# Fitting a minibinder around a thioredoxin's tryptophan

A tryptophan sits just ahead of the Cys-Gly-Pro-Cys motif in our target, a thiol-disulfide isomerase or thioredoxin from Alcanivoracaceae. Facing it is a 94-residue minibinder. All structures and binding outcomes here come from computation, and none has been measured.

Target sequence: MRFLRVLVLLAVPWLAIAQPPFSPELQADAKVIYVDFWASWCGPCRRSFPWLNHMQAKYGEKGFTVIGVNVDPSREDAQLFLDKYPATFPLVYDPDGELATRYALQGMPSSILLGADGEELSRHIGFSEKHKDDYEQEIVRLLEAKQ

Starting binder: SLEEDIIIFEDTIEELEYLRDENDFDEFMEVYEGFAKYLIKNAPKKVRIQMFLHYNGIKFNKDEYSEEEIFEVVIRFLKALLNMVKEDYEKEKQ

Predicted structure:
Amino acid sequence: MRFLRVLVLLAVPWLAIAQPPFSPELQADAKVIYVDFWASWCGPCRRSFPWLNHMQAKYGEKGFTVIGVNVDPSREDAQLFLDKYPATFPLVYDPDGELATRYALQGMPSSILLGADGEELSRHIGFSEKHKDDYEQEIVRLLEAKQ
Amino acid sequence: SLEEDIIIFEDTIEELEYLRDENDFDEFMEVYEGFAKYLIKNAPKKVRIQMFLHYNGIKFNKDEYSEEEIFEVVIRFLKALLNMVKEDYEKEKQ
Repeated sequence: MRFLRVLVLLAVPWLAIAQPPFSPELQADAKVIYVDFWASWCGPCRRSFPWLNHMQAKYGEKGFTVIGVNVDPSREDAQLFLDKYPATFPLVYDPDGELATRYALQGMPSSILLGADGEELSRHIGFSEKHKDDYEQEIVRLLEAKQ
Repeated sequence: SLEEDIIIFEDTIEELEYLRDENDFDEFMEVYEGFAKYLIKNAPKKVRIQMFLHYNGIKFNKDEYSEEEIFEVVIRFLKALLNMVKEDYEKEKQ
């Protein structure tokens, strides 16, 4: 009986605190946050950025937000990429890999869909043109679930 | 030591630059892969995660790059990563 009480006390602090994963300036009142991990050296990111811009424009007023997390060690290298492939969505810079480590990334690019309080709703690794409709259907499904 | 690690890093970049200039893609990739695996196993956490993502990103998306693009993205990345390592070294000397 006393061992159960100790285990409950140790577990509660980690599970009871839901916190927004990003500041209000970045996620606002989003219901679904599409976190796109990208880098200047990322080949598929050249194709994903126009699609992400389109998704942001299409679903933004329905509670969808894209946040691009850059993992480059150099901000200058990130900017060279952005000069060619502009982002219309907010950017976060993670040169120390804190966010990449927190989400246990296994490859690039990585896309992680979160709820407003940081609940992971889904993820996928890579970006493929032939799967664009599948990616969009997941966004729609998650937004509908958050009504 | 951190100073010795910086020297190895610089020597590796110089070798990769030579292999790029010789247009020796196969040897370039062998040197890059060997160095990447060494860093992923032995480097501090932030260097390790950076190299892990870069190596996997190139390896699993090879069809997204020409050989010329791989030369460029690899050398640029390693120079940026080395600069981050040097900045950390200078902070520790203070």

The binder's third and fourth helices surround that tryptophan, Trp41, and reach the target's Pro73. Each round mutates the incumbent, the best binder so far.

## Round 1

Which way does Lys46→Leu shift affinity?

Result: Sharply downward, in the prediction. On helix 3, Lys46 forms a salt bridge with target Asp96. Leucine still touches the aspartate but cannot pair with its charge, and binder Gln50 loses its hydrogen bond to the target's Pro95 backbone. These polar losses probably explain the drop, and lysine stays.

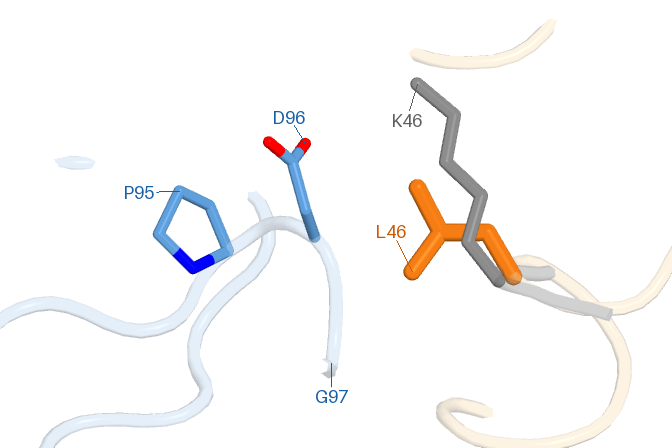
Lys46→Leu beside target Pro95 and Asp96, with the old side chain gray, the new one orange and target residues blue. The close-ups each come from a single predicted structure, whose polar contacts are dashed; the discussion ignores those that don't recur across predictions.

## Round 2

What would you expect Ala80→Gly to do to binding strength?

Result: Probably weaken it. The methyl group of Ala80, on helix 4, rests against target Pro73, which glycine hardly reaches. Glycine also tends to destabilize helices, so both packing and rigidity may suffer. Alanine is kept.

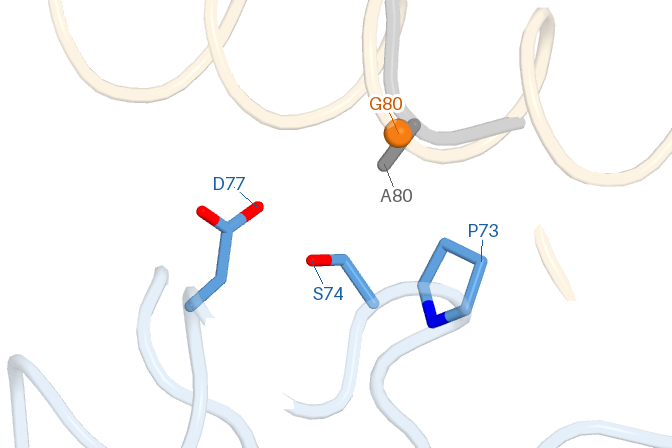
Ala80→Gly near target Pro73, Ser74 and Asp77.

## Round 3

How does Lys45→Asn + Gln50→Val + Asn56→Ser + Tyr65→Phe compare with the incumbent?

Result: It is predicted to bind more weakly. Hydrogen bonds to the target backbone disappear: from Gln50 to Val71 and Pro95, from Asn56 to Gln106, and from the loop residue Tyr65 to Trp41 and Gly43. Valine and phenylalanine still pack but lack polar tips, while position 45 had little contact to lose. No single mutation can be blamed, and the set is dropped.

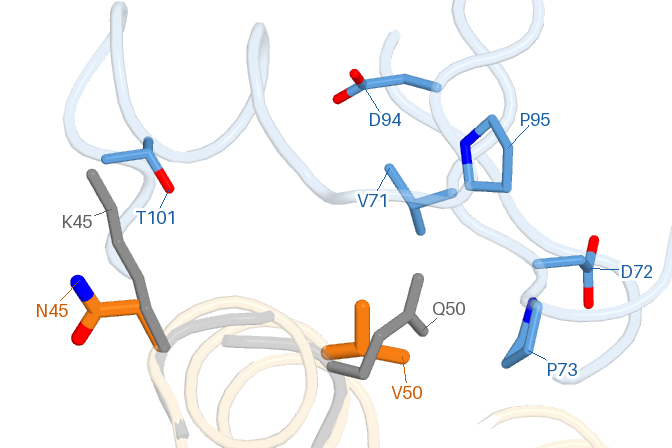
Gln50→Val and Lys45→Asn with target Val71, Pro73, Pro95 and Thr101.

## Round 4

What's the likely effect of Ile49→Gly + Leu53→Tyr + His54→Asn + Tyr65→His?

Result: Likely a large loss in binding, with no reliable bound structure. In the incumbent, Leu53, His54 and Tyr65 all engage target Trp41, and Ile49 grazes the surface near target Ala100. Reshaping so much of the tryptophan's surroundings plausibly spoils the fit. The incumbent stands.

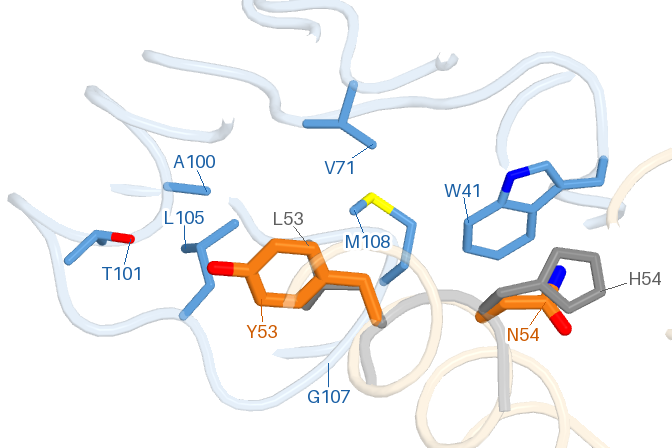
Leu53→Tyr and His54→Asn with target Trp41, Val71, Leu105 and Met108.

## Round 5

In which direction does Glu64→Lys + Glu69→Ser + Arg76→Met + Ala80→Val move affinity?

Result: Downward; affinity likely plunges, and the binder cannot be placed with confidence. Its Glu64 and Glu69 normally pair with target Arg47 and Arg46, while Arg76 and Ala80 touch target Asp77 and Pro73. Removing both acids and putting lysine near the arginines is one plausible cause. Nothing carries forward.

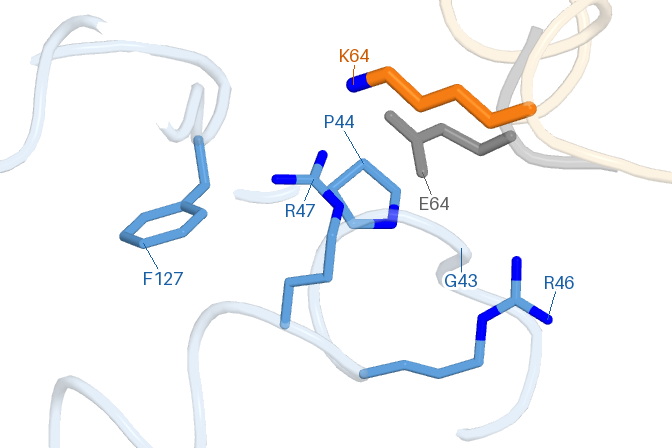
Glu64→Lys, laid onto the earlier design's pose, near target Arg46 and Arg47.

## Round 6

What, if anything, should Lys46→Glu + Glu69→Asp + Val73→Ser + Ala80→Leu do to binding?

Result: Probably weaken it greatly. The salt bridges to target Asp96 and Arg46 vanish, and serine only skims target Trp41, where valine packed. The binder shifts, with Leu80 meeting Trp41 instead of target Pro73. New hydrogen bonds to the target's Trp41 and Ser128 apparently fail to compensate, so the incumbent remains.

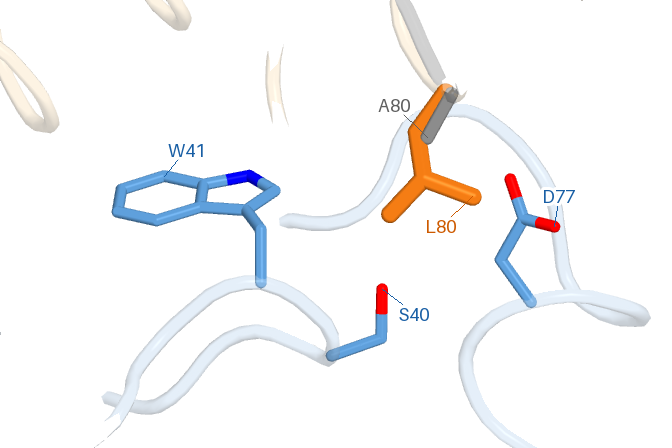
Ala80→Leu near target Ser40, Trp41 and Asp77, with the old binder laid onto the new pose.

## Round 7

How does His54→Arg + Asn56→Thr + Glu64→Gln + Leu81→Phe bind relative to the incumbent?

Result: Far more weakly, as modelled, and without a dependable pose. Glutamine removes the charge that paired with target Arg47, and a long cation replaces the histidine ring against target Trp41. Either could hurt, as could the changes facing target Gln106 and Pro73. All four are discarded.

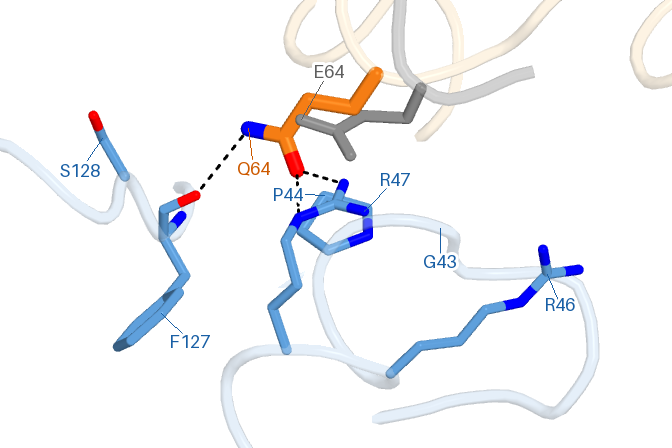
Glu64→Gln with target Gly43, Pro44, Arg46 and Arg47.

## Round 8

What is likely to follow from Ile49→Asn + Phe52→Leu + Gly57→Asp + Leu81→Asn?

Result: A heavy predicted loss in binding, with no convincing complex. Phe52 leans on target Gln106, while the other three make only glancing contact. Aspartate may crowd a charge against target Trp41 and Met108, and replacing nonpolar residues with asparagines may unsettle the binder's helices. The incumbent holds.

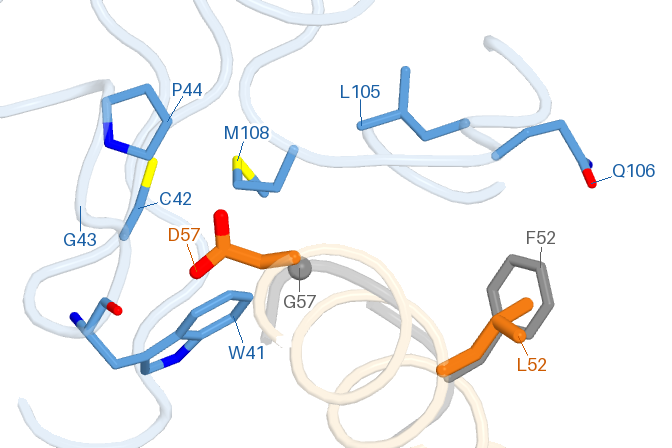
Gly57→Asp and Phe52→Leu with target Trp41, Gln106 and Met108.

## Round 9

Which way does affinity go with Val73→Tyr?

Result: Upward; affinity likely rises. Both side chains pack against target Trp41 from helix 4, but tyrosine offers a broad aromatic face that may suit the indole ring better. Binder Leu53 also gains contact with target Val71. This variant becomes the incumbent.

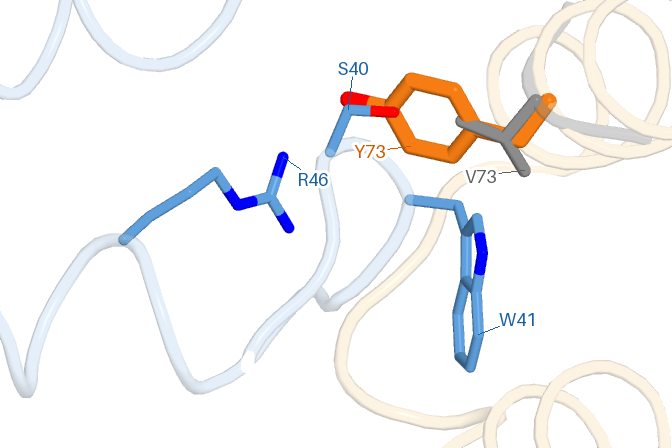
Val73→Tyr beside target Ser40, Trp41 and Arg46.

## Round 10

What would you expect Lys45→Gln to do to binding?

Result: Probably nothing much. In the new incumbent, Lys45 on helix 3 lies against target Thr101. Glutamine makes a hydrogen bond there, and binder Arg76 picks up target Leu80. The new bond may merely replace one with water. The mutation is not adopted.

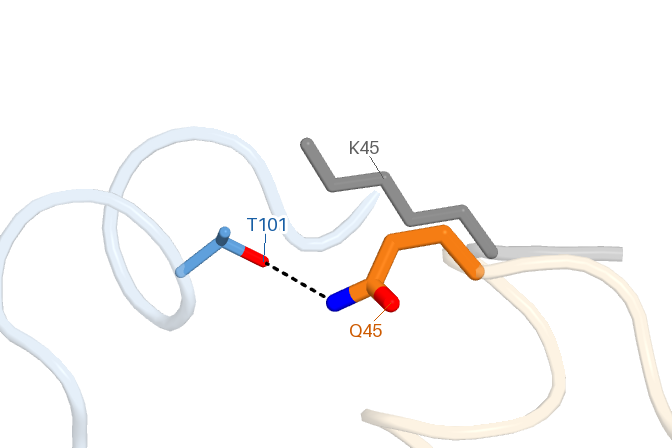
Lys45→Gln next to target Thr101.

## Round 11

How does Lys45→Asp + Asn56→Ser + Ser66→Thr + Met84→Leu compare with the incumbent?

Result: It is predicted to bind more tightly, and all four mutations carry forward. The contacts do not explain why. Position 45 lets go of target Thr101, position 56 loses its hydrogen bond to the target's Gln106 backbone, and loop position 66 has no lasting contact either way. On helix 4, Leu84 meets target Pro73, as methionine did.

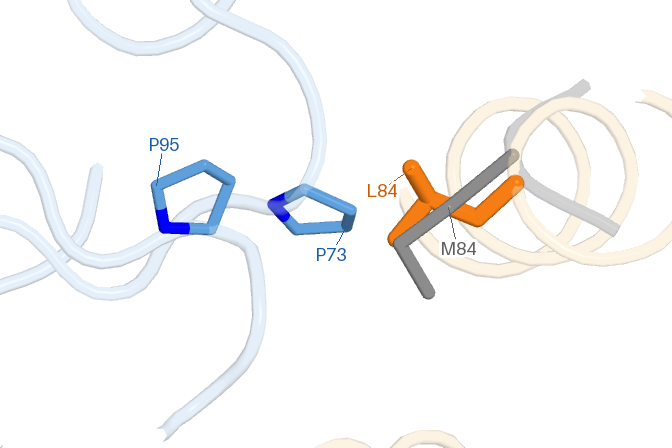
Met84→Leu with target Pro73 and Pro95.

## Round 12

What's the likely effect of Phe77→Trp?

Result: Likely a loss in binding. Either ring reaches from helix 4 to target Trp41 and Pro73, but the neighbors change. Binder Gln50 stops packing against Pro73, and Leu53 trades target Trp41 and Val71 for Gly107. The larger ring seems to displace helix 3 contacts, so phenylalanine stays.

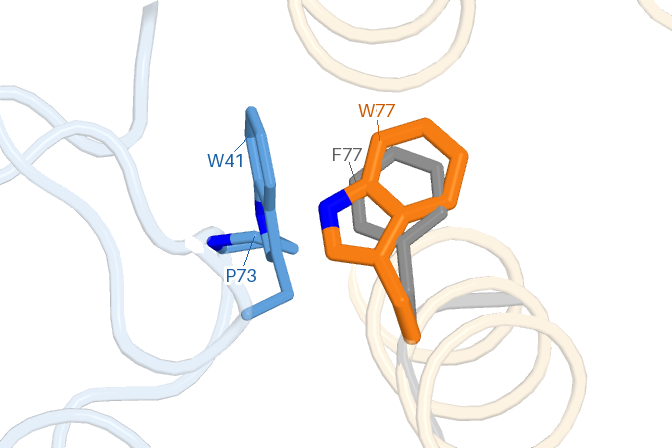
Phe77→Trp with target Trp41 and Pro73.

## Round 13

In which direction does Asp45→Gln shift affinity?

Result: Neither; affinity is likely about unchanged. Aspartate has no stable partner on the target, whereas glutamine again forms a hydrogen bond to Thr101. As in round 10, that bond appears to be worth little. The incumbent keeps Asp45.

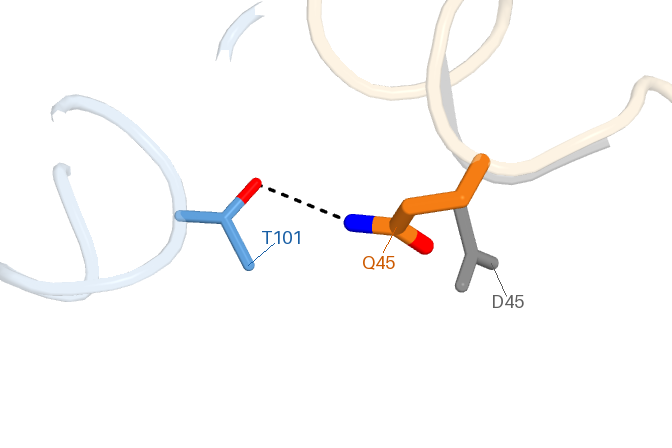
Asp45→Gln beside target Thr101.

## Round 14

What should Phe52→Leu + Leu53→Tyr + Glu69→Lys + Leu81→Gln do to binding strength?

Result: Probably weaken it severely, leaving no trustworthy pose. Leu53 nestles among target Trp41, Val71, Leu105 and Met108, where tyrosine may be too large. Lysine at 69 could also repel target Arg46. Neither effect can be separated from the changes at 52 and 81, and the set is rejected.

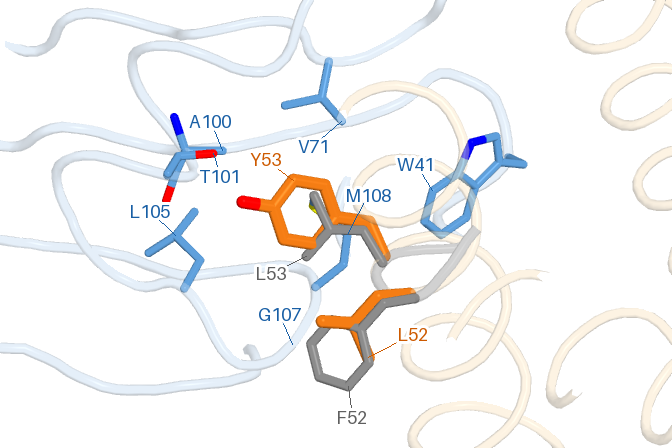
Leu53→Tyr and Phe52→Leu with target Trp41, Val71, Leu105 and Met108.

## Round 15

How does the Ile8→Leu variant bind compared with the incumbent?

Result: About equally well, by prediction. Position 8 lies on helix 1, and neither side chain keeps contact with the target. Exchanging similar nonpolar residues there presumably leaves the interface alone. Isoleucine remains.

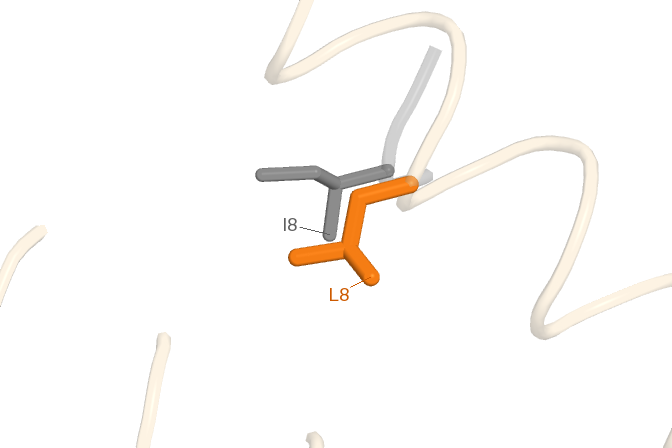
Ile8→Leu, with no target residue close enough to draw.

## Round 16

What is the likely consequence of Glu64→Met + Glu69→Gln + Phe77→Lys + Leu84→Met?

Result: A major predicted loss in binding, with the binder's placement uncertain. Both acids facing target Arg46 and Arg47 are neutralized, and a charged lysine replaces the ring against target Trp41 and Pro73. These seem likelier causes than Met84, which earlier incumbents carried. None is kept.

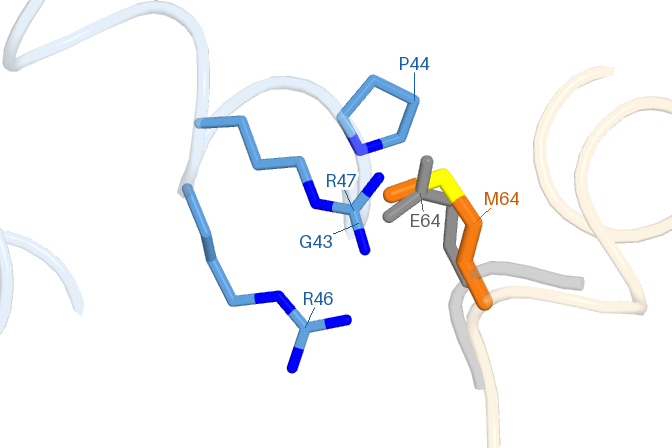
Glu64→Met near target Gly43, Pro44, Arg46 and Arg47.

## Round 17

Which way does Val74→Thr move affinity?

Result: Neither way; predicted affinity stays about level. This helix 4 position has no persistent target contact before or after, and threonine's similar shape may make it easy to accommodate. Binder Arg76 gains a hydrogen bond to target Ser40 without evident benefit. Valine is retained.

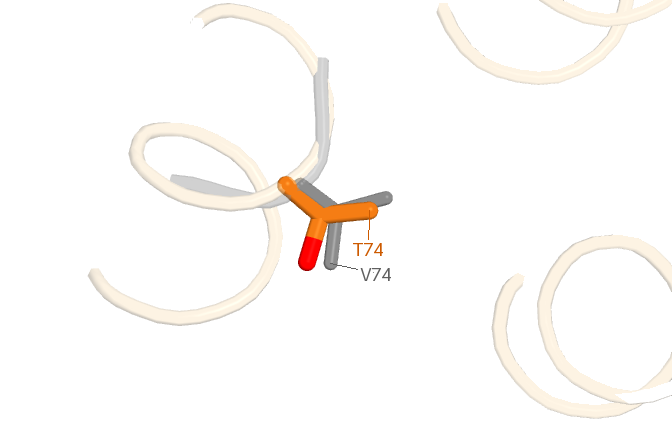
Val74→Thr, with no target residue near enough to show.

## Round 18

What would you expect Lys46→Arg + Leu53→Ile + Glu64→Lys + Phe77→Leu to do to binding?

Result: Probably weaken it drastically, and no reliable complex emerges. Arginine preserves the charge facing target Asp96, but Lys64 reverses the one facing target Arg47. Isoleucine and leucine stay nonpolar while altering the shapes around target Trp41. Repulsion and poorer packing may both contribute, and the incumbent stays.

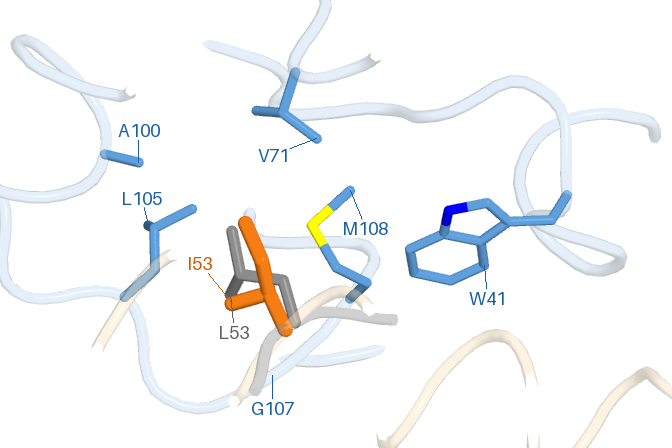
Leu53→Ile among target Trp41, Val71, Leu105 and Met108.

## What this target wants

The best design comes from round 11 and is predicted to bind better than the start. It carries Lys45→Asp + Asn56→Ser + Ser66→Thr + Val73→Tyr + Met84→Leu.

Final binder: SLEEDIIIFEDTIEELEYLRDENDFDEFMEVYEGFAKYLIKNAPDKVRIQMFLHYSGIKFNKDEYTEEEIFEYVIRFLKALLNLVKEDYEKEKQ

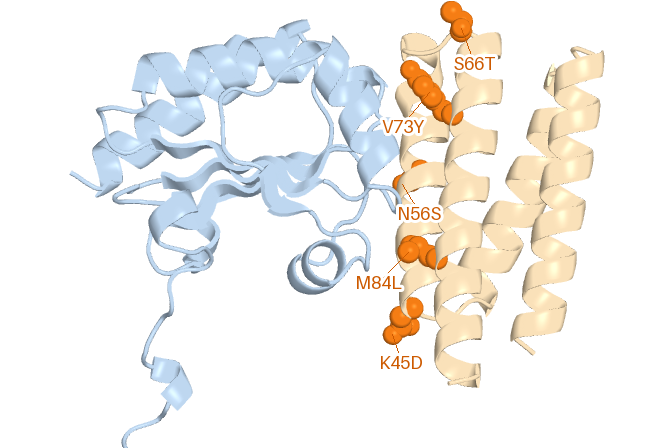
The final complex, with the target pale blue, the binder pale orange and side chains that differ from the start as orange spheres.

The predictions favor a close-fitting, largely nonpolar and aromatic surface around target Trp41 and Pro73. Binder Leu53, His54, Tyr73 and Phe77 surround the tryptophan, while Phe77, Ala80 and Leu84 cover the proline. Single mutations favor tyrosine over valine at 73, phenylalanine over tryptophan at 77 and alanine over glycine at 80, so extra bulk seems to help only where there is room.

Around that core, the predictions favor complementary charges: binder Lys46 for target Asp96, and binder Glu64 and Glu69 for target Arg47 and Arg46. The binder's Gln50, Asn61 and Tyr65 supply polar groups that bond to the target backbone. Among these six positions, only Lys46 is tested alone, and Asn61 is never varied.

Binder positions 8, 45 and 74 appear to tolerate the single swaps tried, and an added hydrogen bond does not guarantee a predicted gain. The changes to avoid, on this computed evidence, are removing the charge at 46, stripping or reversing the acids that face the target's arginines, and reshaping several of the side chains around target Trp41 at once.